The site on bacterioferritin from Bacteroidota poses a mixed chemical problem: leucines and methionines lie exposed along its helices, among acidic side chains and histidines, with a loop alongside. A binder has to cover the greasy parts without leaving polar groups unpartnered. Here the binder is a helical minibinder of 63 residues.

Target sequence: MKGYEDLINVLNSILADELNAINQYLVHSEMCENWGYAQLYLAIHGQAMDEMHHSDWLMERNNFIERAPKVSKLIPVTTLKSIAEIIAEDIDVNINAVNSYNNTIKLANEIYDQVTDELLAIIAKTDEDYEAWNQIQSSQLKQINKENYMMNQALN

Starting binder: MTEKEKKKEDFEVFLRIMEYIIKNYDPEEAKKSAERALRFFARTSDNDISEAEALLKELLSQR

All structures and binding outcomes here come from prediction, and none from measurement. Each design mutates the parent, the best binder so far. Mutated residues are the binder's, and the partners they touch are the target's.

The first design combines D10V and F40N. Asp10, in helix 1, touches Met49 and hydrogen-bonds to His53; Phe40, in helix 2, lies against Leu26, His45, Ala48 and Met52. The predicted binding outcome against the parent is a large loss. No reliable pose emerges. Losing either the hydrogen bond or the ring's nonpolar cover could be responsible.

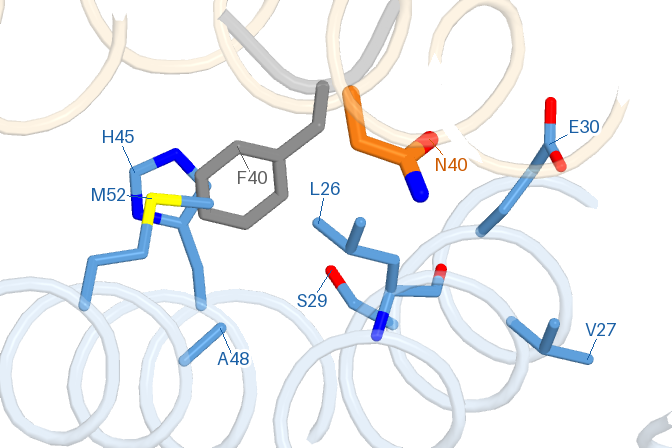
F40N, laid onto the parent's pose near target Leu26, His45, Ala48 and Met52, with the old side chain gray, the new orange and target residues blue. Dashes in these pictures mark polar contacts in a single prediction; the text goes by what most predictions agree on, which may be fewer bonds.

D10A again changes the partner of His53, while R43N replaces a helix 2 arginine that rests on Tyr41 and salt-bridges Glu33. Predicted binding moves sharply downward. The binder cannot be placed confidently, perhaps because both mutations remove a charged partner for the target.

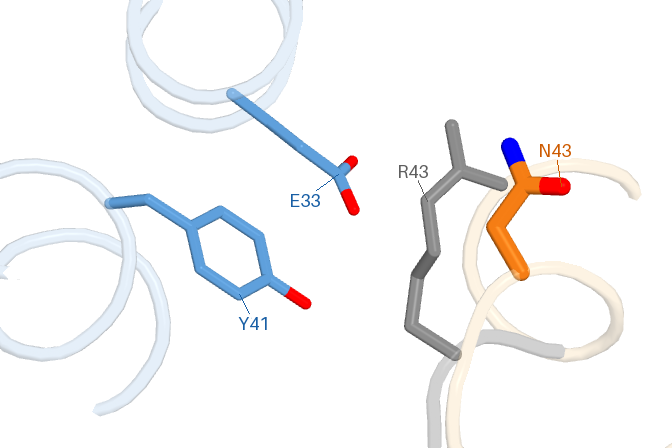
R43N beside target Glu33 and Tyr41.

D10M and R43M put methionine opposite both His53 and Glu33. The computed consequence for complex formation is a large loss. The pose is again uncertain, suggesting that long nonpolar chains cannot stand in for this pair of charged residues.

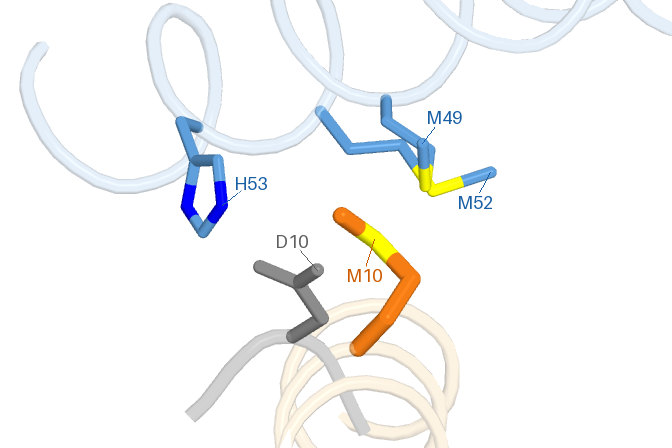
D10M beside target Met49, Met52 and His53.

Next come Y25T and R36Y. Tyr25, in the loop after helix 1, touches Leu19, Ser72, Lys73 and Leu74; Arg36, in helix 2, hydrogen-bonds to Asn23 and lies across Leu26 and Val27. The modelled interaction benefits, and this design becomes the parent. Thr25 keeps Ser72 and Leu74, Tyr36 covers Leu26, Val27 and Glu30, and binder Thr44 gains a hydrogen bond to His45. A ring may suit the leucine and valine better than a charge, though neither mutation is tested alone.

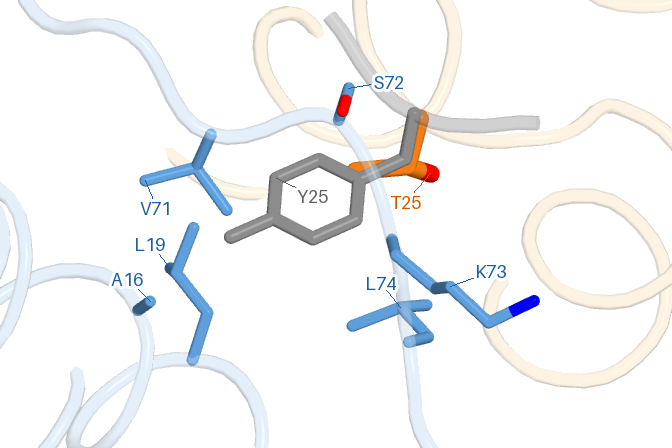
Y25T near target Leu19, Ser72, Lys73 and Leu74.

Y36M replaces that ring over Leu26, Val27 and Glu30, and R43N shortens the side chain resting on Glu33. Predicted affinity is badly compromised. No dependable pose remains. R43N is common to this loss and an earlier one, so the methionine cannot be judged.

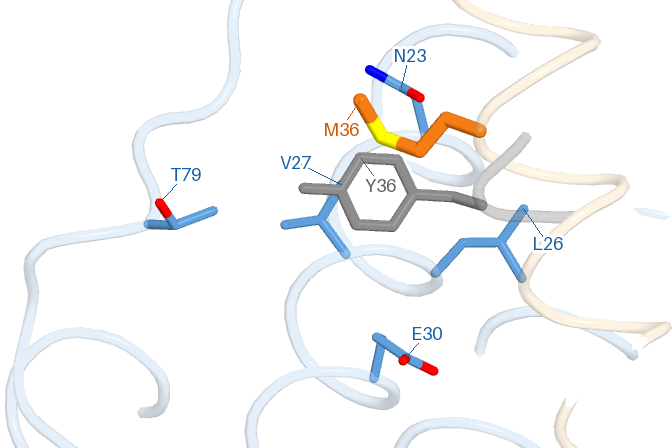
Y36M near target Leu26, Val27 and Glu30.

S33Y enlarges a helix 2 serine hydrogen-bonded to Asn23, and Y36H changes the ring covering Leu26 and Val27. Modelled recognition of the target is far poorer than in the parent. The pose shifts: Tyr33 reaches Leu19 and Leu74, His36 moves to Leu74, and helix 1 loses contacts. The serine's space may be too tight for tyrosine.

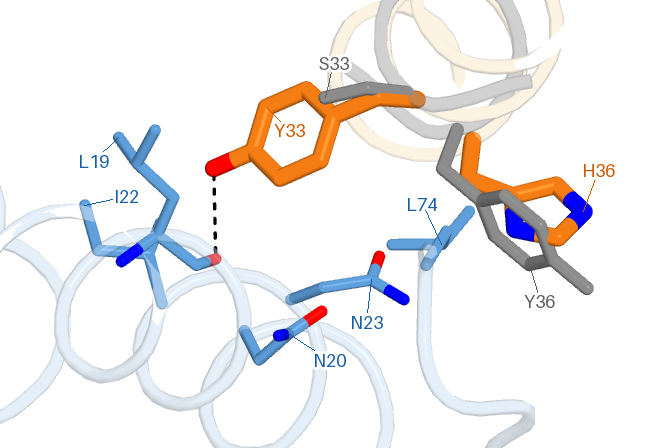
S33Y and Y36H near target Leu19, Asn23 and Leu74, with the parent laid onto the new pose.

F41M and T44I alter helix 2, where Phe41 grazes Met49 and Thr44 touches Tyr41 and hydrogen-bonds to His45. The predicted outcome is a large loss. Met41 finds no lasting partner, Ile44 only brushes His45 and Met52, and binder Ser33 loses its bond to Asn23. The missing threonine hydroxyl may contribute.

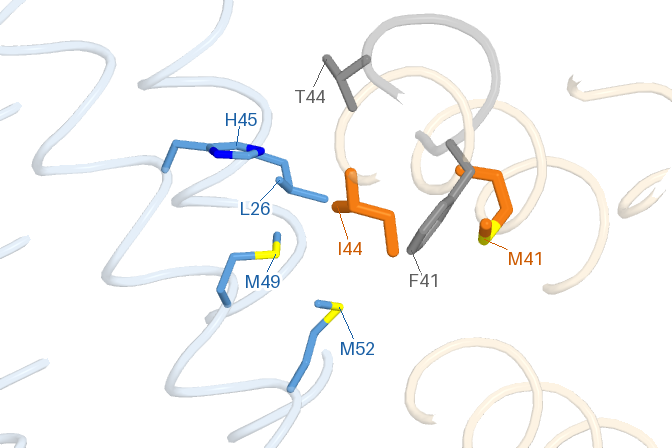
T44I and F41M near target His45, Met49 and Met52, with the parent laid onto the new pose.

V13L and F14L change helix 1, where Val13 sits among Met49, Met52, His53 and Asp56, and Phe14 touches Met52. The predicted direction of binding is downward. Both leucines reach Met52, but Leu13 loses Met49, and binder Glu9 and Asp10 lose their contacts with His53. The longer side chain at 13 may nudge the helix away.

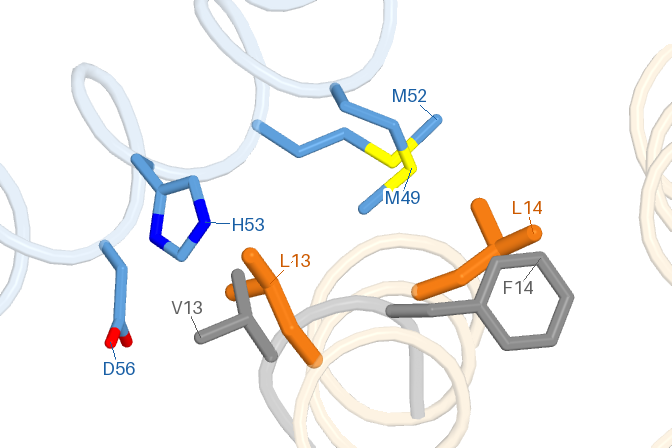
V13L and F14L near target Met49, Met52, His53 and Asp56.

I17L reshapes a helix 1 residue touching Met52, Ser55 and Asp56, while A30G trims a helix 2 residue that skims Leu74. For complex formation, the computed result is a large loss. The binder shifts, Leu17 meets Leu19 and Met59 instead, and binder Thr25 and Glu29 leave Leu74. Leucine's different branching or glycine's weakening of the helix could explain it.

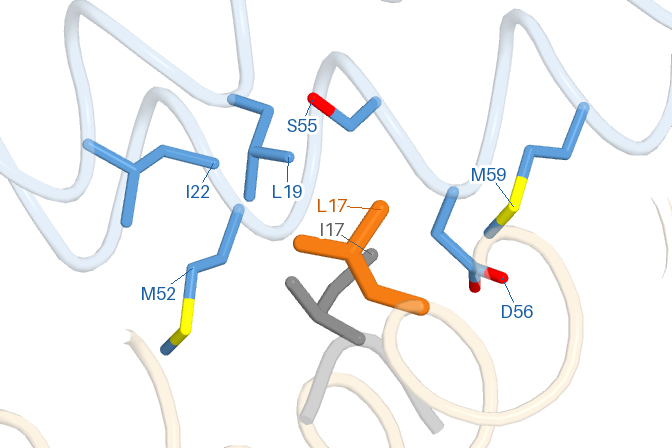
I17L near target Leu19, Met52, Ser55, Asp56 and Met59.

I17V shortens the same isoleucine, and Y20F removes the hydroxyl from a helix 1 ring that touches Leu19, Met59, Pro69 and Val71 and hydrogen-bonds to the backbone of the last two. The predicted interaction benefits, making this the parent. Val17 touches only Met52, Phe20 keeps all four neighbours and adds Leu15, and binder Phe40 gains Met49. The smaller pair may settle more snugly against this nonpolar surface.

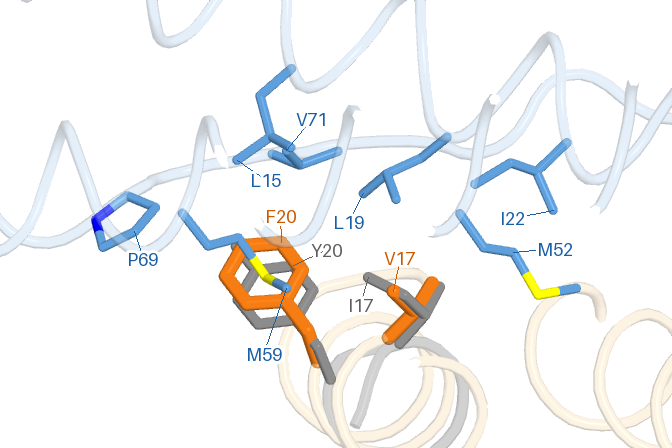
Y20F and I17V near target Leu15, Leu19, Met52, Met59, Pro69 and Val71.

I21K puts a charge where Ile21 of helix 1 touches Leu19, and R39H replaces the helix 2 salt bridge to Glu30. Computed affinity is severely compromised. Lys21 keeps Leu19 and hydrogen-bonds to Asn23, and His39 hydrogen-bonds to Glu30, but binder Phe40 loses Ala48. The new bonds apparently do not repay the lost charge pair and packing.

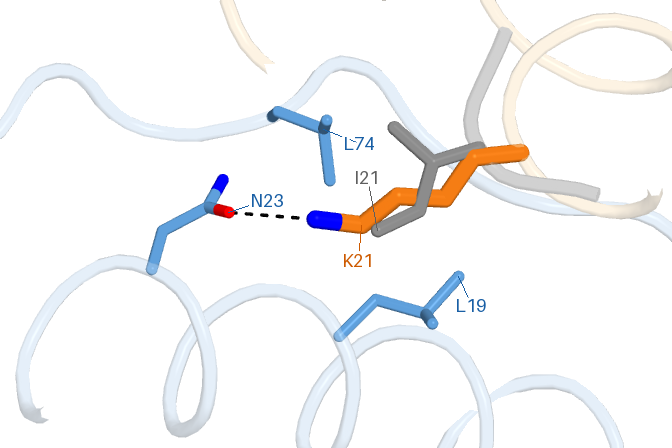
I21K near target Leu19, Asn23 and Leu74.

N24L changes the end of helix 1, where Asn24 grazes Val71 and Ser72, and S33N lengthens the partner of Asn23. Predicted recognition is far poorer than in the parent. Leu24 touches Leu74 and makes a backbone hydrogen bond with it, and Asn33 still bonds to Asn23, while binder Glu29 loses Leu74 and Tyr36 loses Leu26. These modest changes do not clearly explain so large a drop.

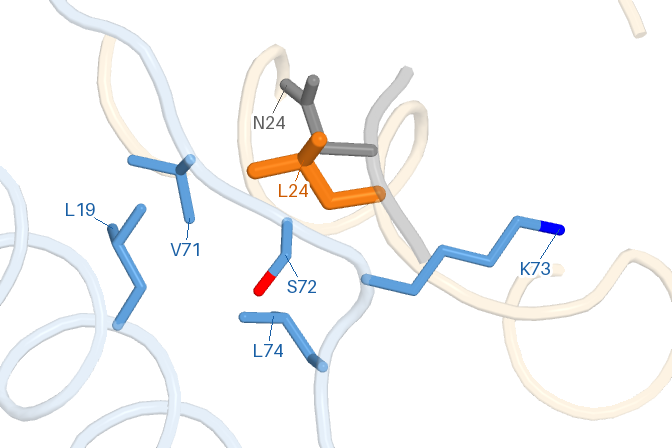
N24L near target Val71, Ser72 and Leu74, with the parent laid onto the new pose.

R39E reverses the charge paired with Glu30, and F40G removes the ring spanning Leu26, His45, Ala48, Met49 and Met52. The modelled binding outcome is a large loss. Glu39 sits close to Glu30, and Gly40 offers only a backbone hydrogen bond to Tyr41. Repulsion and lost packing probably both count.

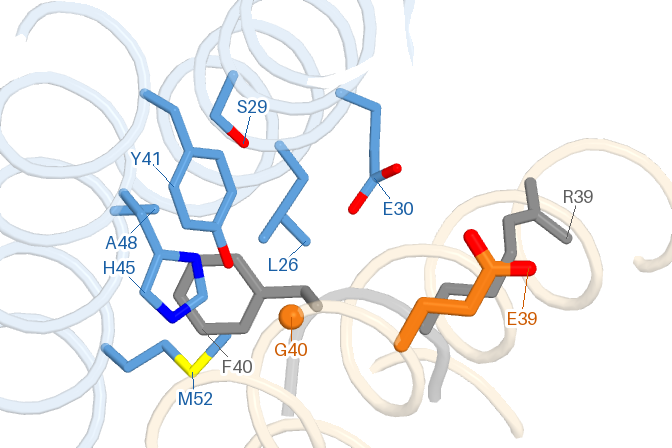
F40G and R39E near target Leu26, Glu30, Tyr41, His45 and Met52.

V13A shrinks the residue among Met49, Met52, His53 and Asp56, and R43K swaps the base facing Glu33 and Tyr41. Predicted binding shows no real movement, and the parent stays. Ala13 loses both methionines, while Lys43 keeps Tyr41 and bridges both Glu30 and Glu33. Either both mutations are tolerated or the extra bridge offsets the lost packing.

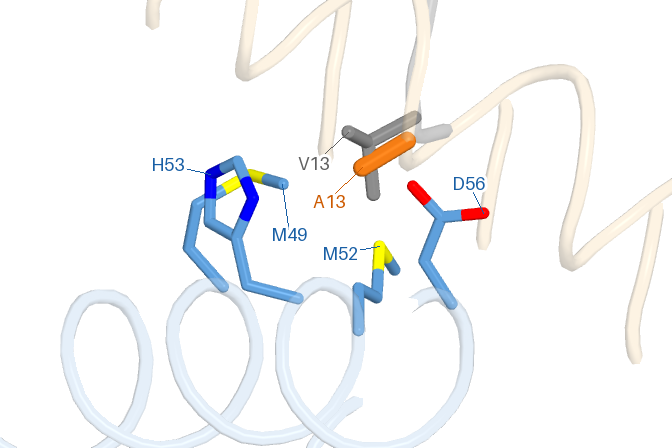
V13A near target Met49, Met52, His53 and Asp56.

R16I and R43I replace two salt-bridging arginines, one in helix 1 facing Asp56 and one facing Glu33. The computed effect on complex formation is a large loss. No trustworthy pose is found, plausibly because isoleucine offers the acids no countercharge.

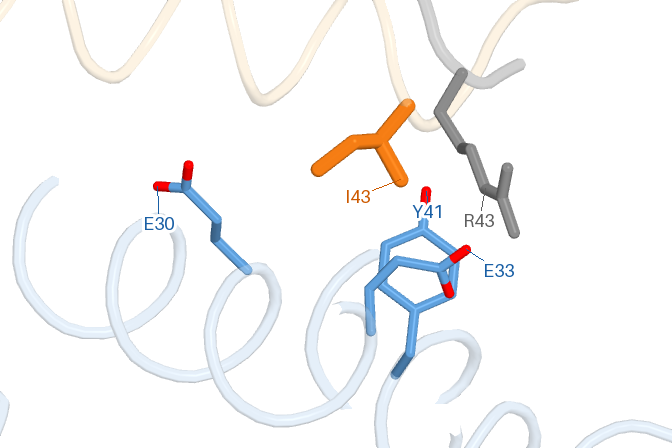
R43I near target Glu30, Glu33 and Tyr41.

F20Y restores the hydroxyl to the ring among Leu15, Leu19, Met59, Pro69 and Val71, and S61E changes a helix 3 residue with no steady target contact. The modelled interaction is essentially unaffected, and the parent is kept. Tyr20 retains the first three partners, and Glu61 makes no lasting contact. Either ring seems acceptable, hinting that I17V mattered in the earlier gain.

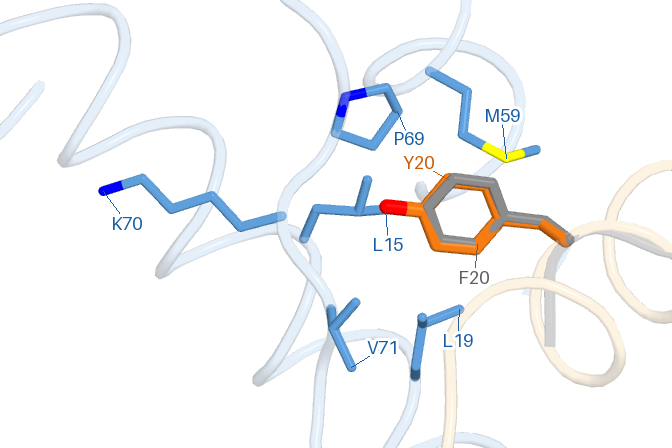
F20Y near target Leu15, Leu19, Met59, Pro69 and Val71.

V13A returns with F40M, changing two residues that both touch Met49 and Met52. Predicted affinity is heavily compromised. Ala13 keeps only His53, and Met40 only Leu26 and His45. Since V13A was tolerated alongside R43K, suspicion falls on F40M, or on uncovering the target methionines from both helices at once.

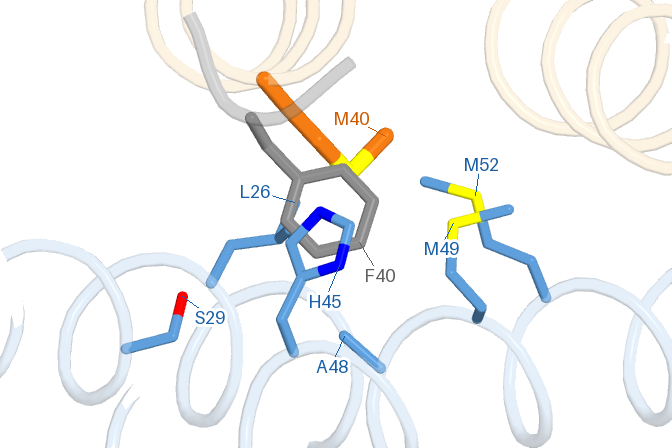
F40M near target Leu26, His45, Ala48, Met49 and Met52.

The best design carries I17V, Y20F, Y25T and R36Y. It is predicted to bind far better than the starting binder, with a confidently modelled interface.

Final binder: MTEKEKKKEDFEVFLRVMEFIIKNTDPEEAKKSAEYALRFFARTSDNDISEAEALLKELLSQR

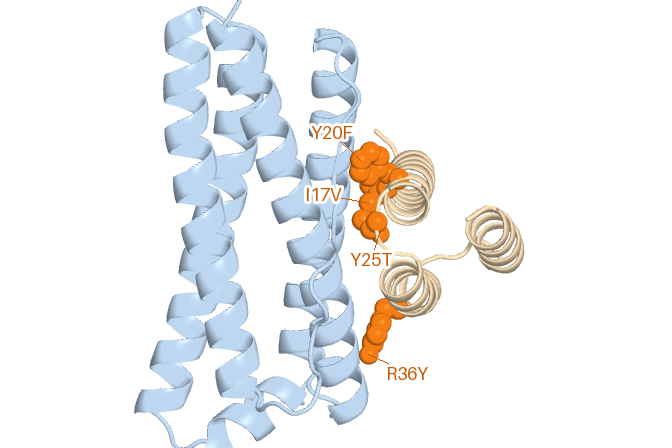
The final complex, with the target pale blue, the binder pale orange and side chains that differ from the start as orange spheres.

Mutations came in pairs, so preferences at single positions remain inferences. The predictions favor aromatic cover for the target's nonpolar patches: binder Phe40 over Leu26, Ala48, Met49 and Met52, Tyr36 over Leu26 and Val27, and phenylalanine or tyrosine at 20 against Leu15, Leu19 and Met59. They favor compact side chains at binder positions 13 and 17, facing Met52, and at 25, beside Leu74.

Around this core, they favor binder Arg16, Arg39 and arginine or lysine at 43, opposite target Asp56, Glu30 and Glu33 respectively, along with Asp10, Ser33 and Thr44 as polar partners for target His53, Asn23 and His45. They disfavor neutralizing or reversing those positive charges, removing the ring at 40, placing leucine at 13 or 17, and enlarging the residue at 33.